# Editing an antibody Fv against a Spy/CpxP family chaperone

Target, a Spy/CpxP family protein refolding chaperone from the Bacteroidota/Chlorobiota group: MKLHILRWLMPMLFGMVLLGQPLHAQDTDDIIEKLRLTQTQRDQVKKLREAFRKETEPMRAEINRLLEEEKALKKAAKVNTDQLKSVLKLRADKEVELSLALTTFVQNLEALFTPDQLKQWRALKEGK

Starting Fv: VH: EVQLQQSGPELVQPGASVKISCKTSGYTFTNALIHWVKQSHGKSLEWIGGIIIAINDISYKQSFKDKATLTVDKSSSTAYMELNSLTSEDSAVYYCATIHFGYWGQGTLVTVSA VL: DILLTQSPAILSVSPGERVSFSCRASQSVIEGLHWFQQRINGSPRLLIEYATKLASGIPSRFSGSGSGTDFTLTINSVESEDIADYYCQQGEHLPITFGSGTKLEIK

Structure prediction before any mutation:
């Protein structure tokens, strides 16, 4: 039955691929809009986002490939546990790379803010 | 403490090039935004350009696009500005600045003599 | 390019007087206007950021006001150490631009 695509089914089936962006990047967009950046700062943020997308796009593609390989291995009549372990380790390593890239991206964003904007940014991230 | 130390004064002939250094300390250089500013004798400040180091993104004021070249050396935490094809109009004090112009270098005097 | 016009070119006042510096932008910079002090043979020093925010370490006798196109820097009681050139600067739009400056002299 299809009235509209259920949000839960979309993330479960195509989670990271359907989002296209890290969850933290989407959260940062909402907070950044509250900071009242200058147009120059907005243009600089756009450049940082584009650089981050280019850096992380192959990481996300590799994670997705490894997830599909994991699915295929688990469907086999006899699961090759050595091969499954290798796939899981490779995906975990790639997810670490992605998380480090996100951390660096947030640091680069913070370097664009004035001290006053940085104070506001940190308060908003804490829900203050 | 954030500090920007610039290279010393330059006396050069017309048509030559000069490369000014700006060594930073007390600040994370690898994601800094470094600005360069010109001040001719007895005149106001003029923005030349800036570099977002993390992504090597360089912006120039149009009048300096063919005059100045901004580079960085991350391993030495040093920003550079090269000025080419010098004329007497390029004689000025040149500054580097960071953190939204909150911190400035001491300035580098460039004198172009005939 | 956004032109910043500072007036007057020279202010001559006695110690203890209140003095105001004017900066007018050729188009709105909202609150993206900053003020700098430059003493003779010194580097520029940030005084006021975002029109009204006093920078770290700047004495409270300095204040800024304005929005859009008209901005004012005020020293409520001038001291001899305030002899300097004063510049406004906008960073709202590239290229970043500076005003022509106002020289403060003590009578």

The site is mostly helical and spans two stretches of the target, Arg36 to Ala51 and Gln107 to Gln117. Binder residues carry a VH or VL label, and unlabelled residues are the target's. Numbering is sequential along each chain.

Every structure and effect on binding here comes from computation, not experiment. Each trial is compared with the working design, the best so far.

## 1. VH S59E

In silico, VH S59E lowers affinity relative to the starting design. VH Ser59, in CDR-H2, only grazes Lys47. A glutamate might be expected to pair with that lysine, but the variant has no reliable pose, so contacts cannot explain the loss.

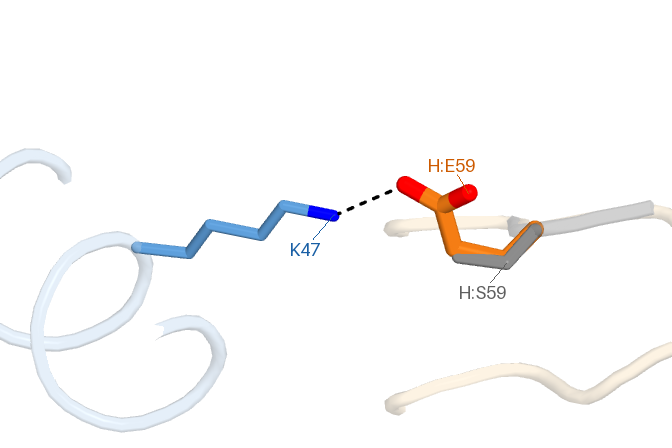
VH S59E beside target Lys47, with the old side chain gray, the new one orange and target residues blue. These views use one predicted model apiece and draw its polar contacts as dashes; some don't hold up in repeat predictions, and the text doesn't count them.

## 2. VH A54S

VH A54S is predicted to bind more loosely than the working design. VH Ala54, in CDR-H2, rests against Asn108. The added hydroxyl may be awkward to fit there, though the variant's placement is too uncertain to tell.

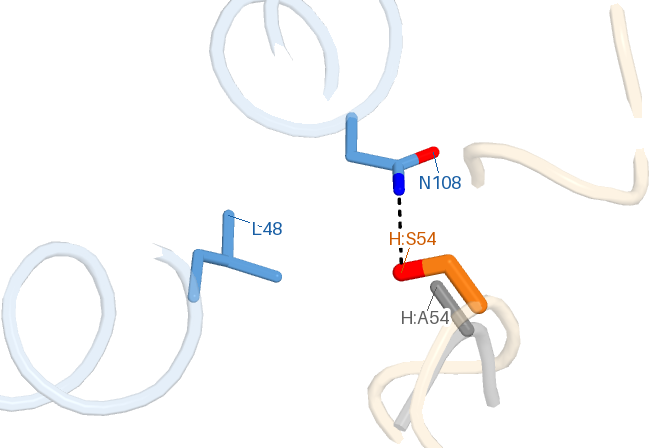
VH A54S with target Leu48 and Asn108.

## 3. VL Y50L

VL Y50L leaves the predicted hold on the target tighter. In CDR-L2, VL Tyr50 lies against Thr38 and Thr114 and hydrogen-bonds to Gln41, whereas the leucine touches Gln117 instead. VL Glu49 gains a hydrogen bond to the Asp116 backbone, while VL Lys53 loses its salt bridge to Asp116.

The smaller side chain may let this edge of the interface settle more comfortably. The edit joins the working design.

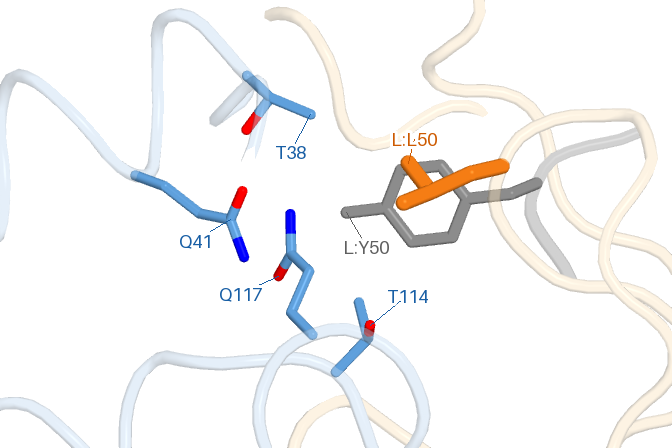
VL Y50L with target Thr38, Gln41, Thr114 and Gln117.

## 4. VL L50Y + H93Y

VL L50Y + H93Y is predicted to hurt binding. The restored VL Tyr50 recovers its old contacts and adds a hydrogen bond to Gln117. The VL Lys53 salt bridge returns, and VL Glu49 loses its bond to the Asp116 backbone. In CDR-L3, VL Tyr93 leans on Gln39 as the histidine does.

The result fits a preference for leucine at VL 50, but the edits' shares cannot be separated.

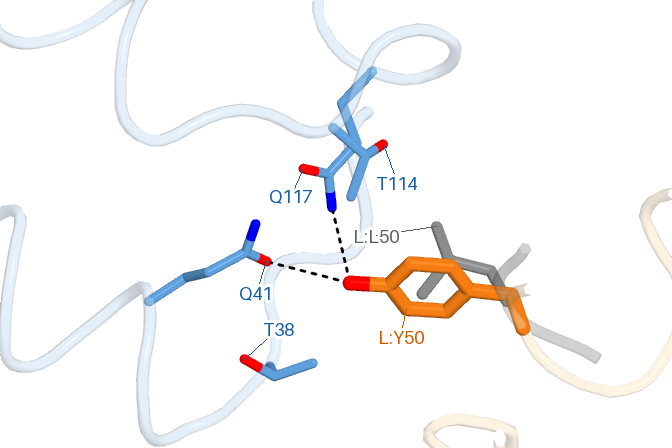
VL L50Y with target Thr38, Gln41, Thr114 and Gln117.

## 5. VH L33N

All told, the VH L33N variant is expected to bind more weakly. VH Leu33, in CDR-H1, brushes Gln44, Ala111 and Leu112. The asparagine no longer reaches Ala111, and a new salt bridge from VL Glu92 to Arg42 does not compensate. A polar amide may be a poor neighbor for this partly nonpolar patch.

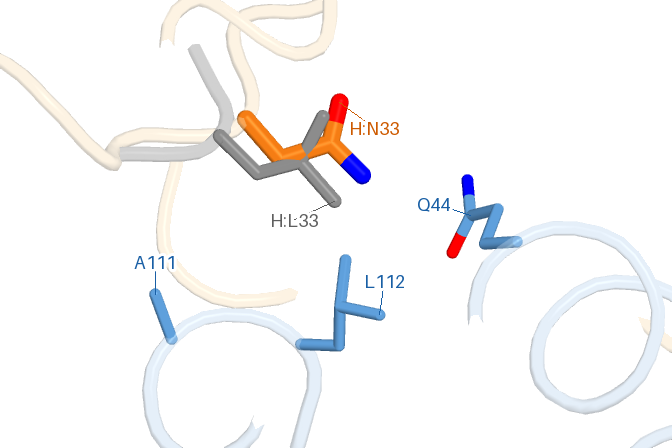
VH L33N with target Gln44, Ala111 and Leu112.

## 6. VL L94K

Computed affinity declines with VL L94K. VL Leu94, in CDR-L3, sits against Thr40 and hydrogen-bonds to it through its backbone. The lysine keeps the packing, loses the bond and brings positive charge close to Lys47. VL Lys53 also ends up near Arg36, and VL His93 leaves Gln39. Charge repulsion plausibly contributes to the loss.

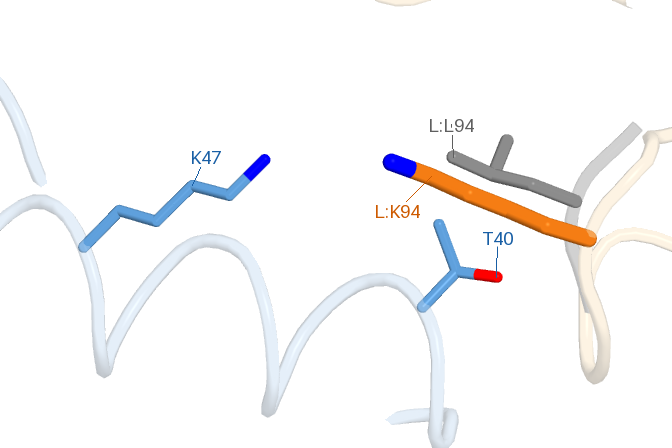
VL L94K with target Thr40 and Lys47.

## 7. VL E49P

VL E49P is probably indistinguishable from the working design in predicted binding. The framework residue VL Glu49 hydrogen-bonds to Thr114 and the Asp116 backbone, but also sits near the negative charge of Asp116. Proline makes no lasting target contact, and VL Glu92 gains a backbone bond with Gln39.

Lost bonds and relieved repulsion may roughly cancel. The working design keeps the glutamate.

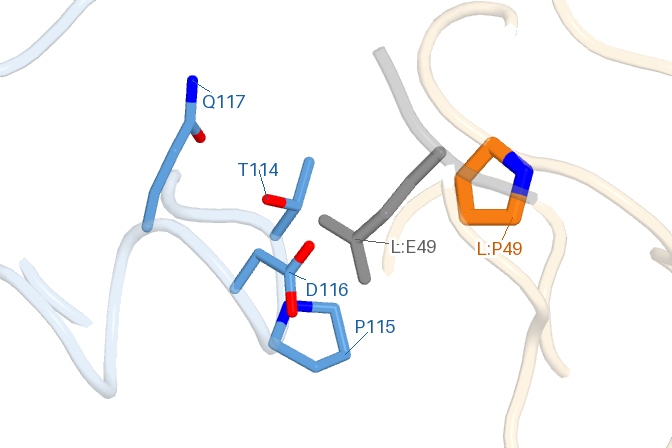
VL E49P with target Thr114, Pro115, Asp116 and Gln117.

## 8. VL E92P

VL E92P leaves the modelled hold on the target far looser. VL Glu92, in CDR-L3, packs against Thr38, hydrogen-bonds to the Gln39 backbone and uses its own backbone to bond with Thr40. Proline lacks a backbone NH and restricts the loop's shape, which likely disrupts this pairing. The variant has no dependable pose to confirm that.

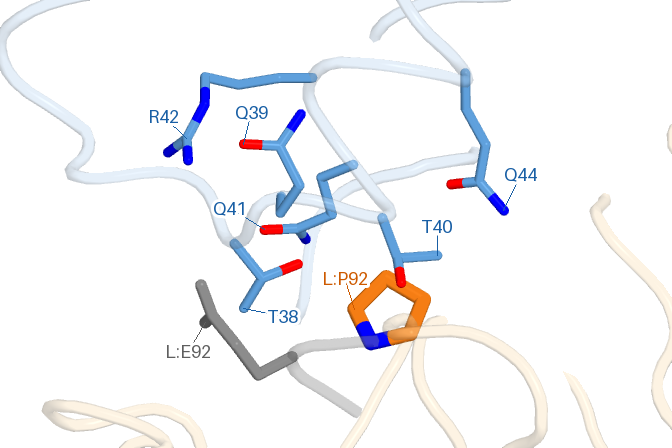
VL E92P laid onto the earlier design's pose, with target Thr38 to Arg42 and Gln44.

## 9. VH L33N + I99N

VH L33N + I99N makes little difference to predicted binding. VH Asn33 stays at the fringe of Ala111 and Leu112. In CDR-H3, VH Ile99 only skims Phe113 and Pro115, while the asparagine replacing it hydrogen-bonds to the Leu112 backbone. VH His100 shifts its packing from Phe113 to Pro115, and the VL Lys53 salt bridge returns.

Since VH L33N alone is unfavorable, VH I99N appears to offset it, perhaps through the new bond. Neither edit is kept.

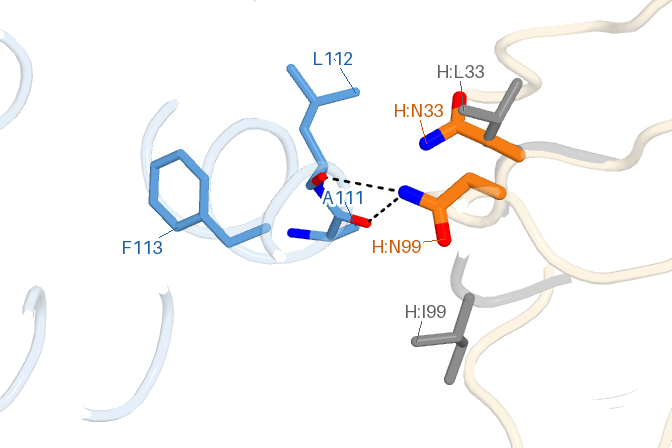
VH L33N + I99N with target Ala111, Leu112 and Phe113, the old binder laid onto the new pose.

## 10. VH L33H

The VH L33H variant is expected to bind much more weakly. Like the leucine, the histidine lightly touches Gln44 and Leu112, but it misses Ala111. So small a change does not explain so large a drop. Together with VH L33N, it suggests that polar side chains suit this position poorly.

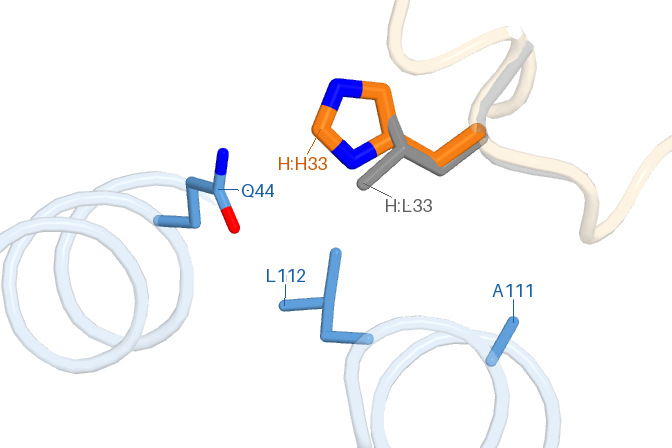
VH L33H with target Gln44, Ala111 and Leu112.

## 11. VL G91V

In silico, affinity improves with VL G91V. Glycine and valine make the same backbone hydrogen bond from CDR-L3 to Thr40. Elsewhere, VH His100 gains a bond to the Phe113 backbone, and VL Glu49 packs against Thr114.

Valine allows fewer backbone conformations than glycine, so it may steady the loop and its neighbors. The edit is carried forward.

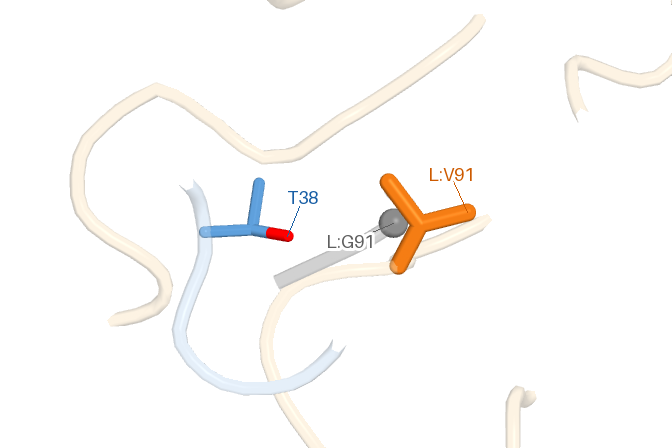
VL G91V with target Thr38.

## 12. VH T30S + I52L

VH T30S + I52L is predicted to bind more tightly than the working design. Neither threonine nor serine at VH 30, in CDR-H1, holds a target contact. In CDR-H2, VH Ile52 lies against polar Gln44, whereas the leucine reaches Leu48 and Leu112. VH Asn31 gains a hydrogen bond to Asn108, and VH His100 gains one to the Thr114 backbone.

Hydrophobic packing among the leucines is an attractive explanation, though neither edit is tested alone. Both enter the working design.

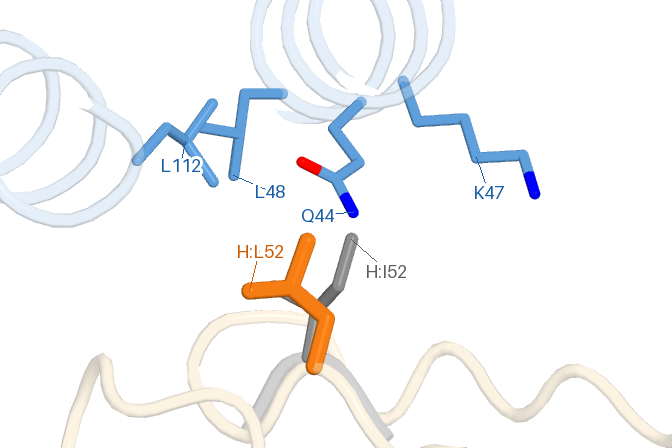
VH I52L with target Gln44, Lys47, Leu48 and Leu112.

## 13. VL E31M

VL E31M leaves the predicted hold about as it was. VL Glu31, in CDR-L1, forms a salt bridge with Arg36, and methionine finds no steady partner. The bridge seems to be worth little, perhaps because water competes for both charges. The edit is not adopted.

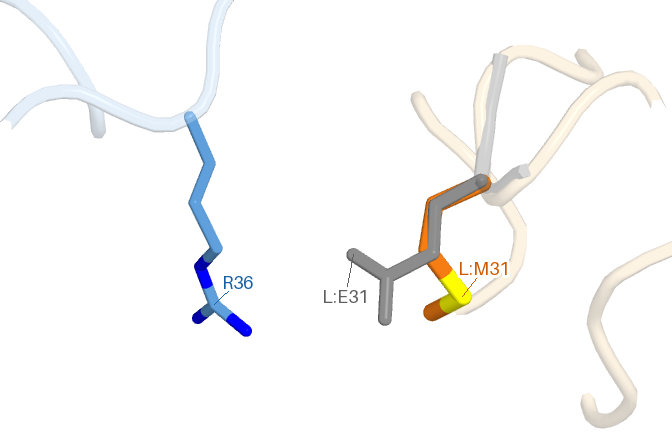
VL E31M with target Arg36.

## 14. VL E92P

On the updated working design, VL E92P is predicted to hurt binding badly. VL Glu92 still engages Thr38, Gln39 and Thr40, and the proline variant again cannot be placed reliably. Even beside VL Val91, this position appears to need a backbone that can pair with the target's.

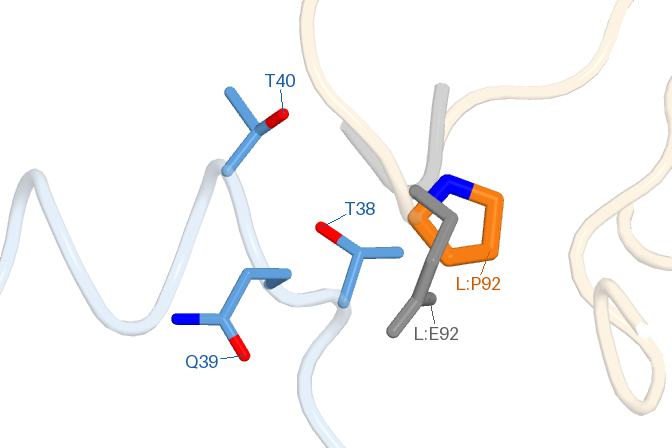
VL E92P with target Thr38, Gln39 and Thr40.

## 15. VH D57F + VL L94H

All told, VH D57F + VL L94H gives weaker computed binding. VH Asp57, in CDR-H2, forms a salt bridge with Lys47, while phenylalanine can only lie against it. VL His94 keeps the leucine's contact with Thr40. VH Asn31 also loses its hydrogen bonds to Gln107 and Asn108.

The missing polar interactions could account for the decline, but it cannot be assigned to either edit.

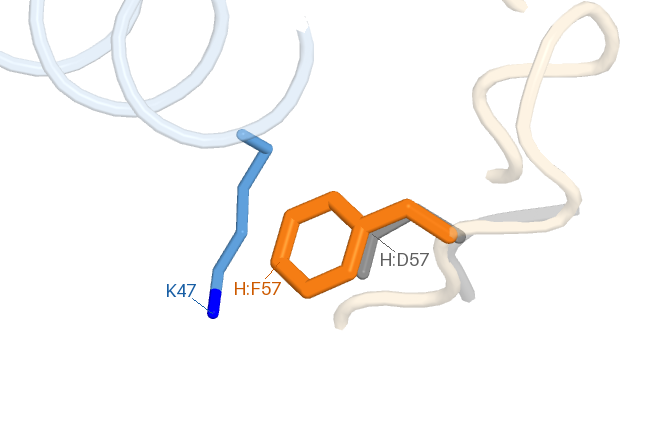
VH D57F with target Lys47.

## 16. VH N31V + VL K53R

Modelled affinity falls with VH N31V + VL K53R. VH Asn31, in CDR-H1, hydrogen-bonds to Asn108 and the Gln107 backbone. Valine retains the packing against Asn108 and Ala111, but its side chain cannot form those bonds. In CDR-L2, VL Arg53 adds a salt bridge to the lysine's contact with Asp116, while VH Leu52 slips off Leu112.

The VH losses may outweigh the new bridge, although the edits are not separated.

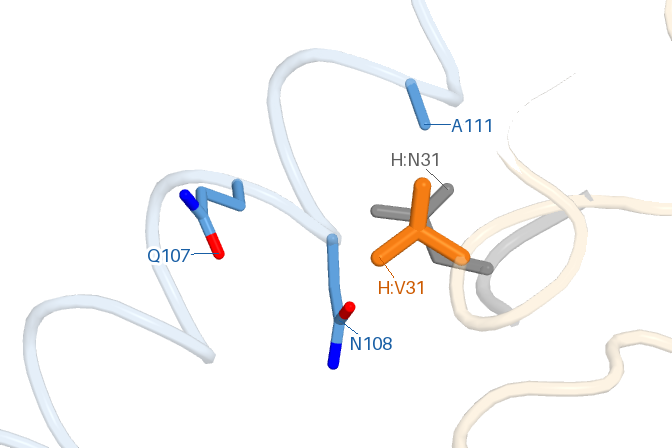
VH N31V with target Gln107, Asn108 and Ala111.

## The resulting design

The best design comes from trial 12 and carries VH T30S + I52L and VL Y50L + G91V. It is predicted to bind far better than the start, with a confidently modelled interface.

Final Fv: VH: EVQLQQSGPELVQPGASVKISCKTSGYTFSNALIHWVKQSHGKSLEWIGGILIAINDISYKQSFKDKATLTVDKSSSTAYMELNSLTSEDSAVYYCATIHFGYWGQGTLVTVSA VL: DILLTQSPAILSVSPGERVSFSCRASQSVIEGLHWFQQRINGSPRLLIELATKLASGIPSRFSGSGSGTDFTLTINSVESEDIADYYCQQVEHLPITFGSGTKLEIK

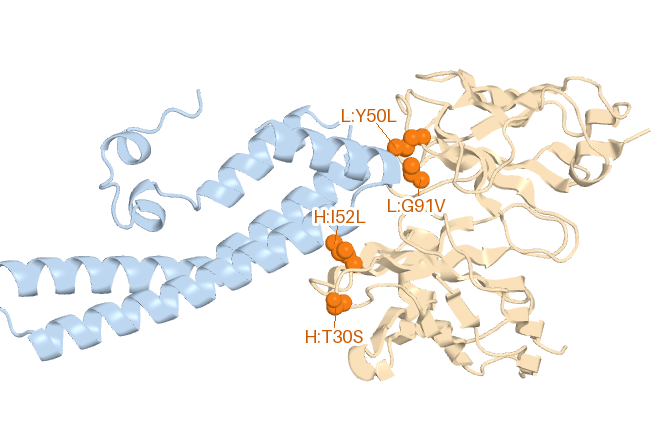
The final complex, with the target pale blue, the binder pale orange and side chains that differ from the start as orange spheres.

## What the target wants

The predictions favor a CDR-L3 that pairs its backbone with Thr40, with valine at VL 91, glutamate at VL 92 and leucine at VL 94. At VL 50 they prefer leucine to tyrosine, even though it makes no notable contact in the final model.

In VH, the favored design sets nonpolar Leu52, Ile55 and Ile99 against the target's Leu48 and Leu112 patch, with VH Leu33 nearby. Polar partners surround this patch: VH Asn31 for Gln107 and Asn108, VH Asp57 for Lys47, and VH His100 for the backbone from Leu112 to Thr114. The charges at VL 31 and VL 49 appear dispensable.

Above all, the predictions argue against proline at VL 92 and histidine at VH 33. They also disfavor asparagine on its own at VH 33, lysine at VL 94, serine at VH 54 and glutamate at VH 59.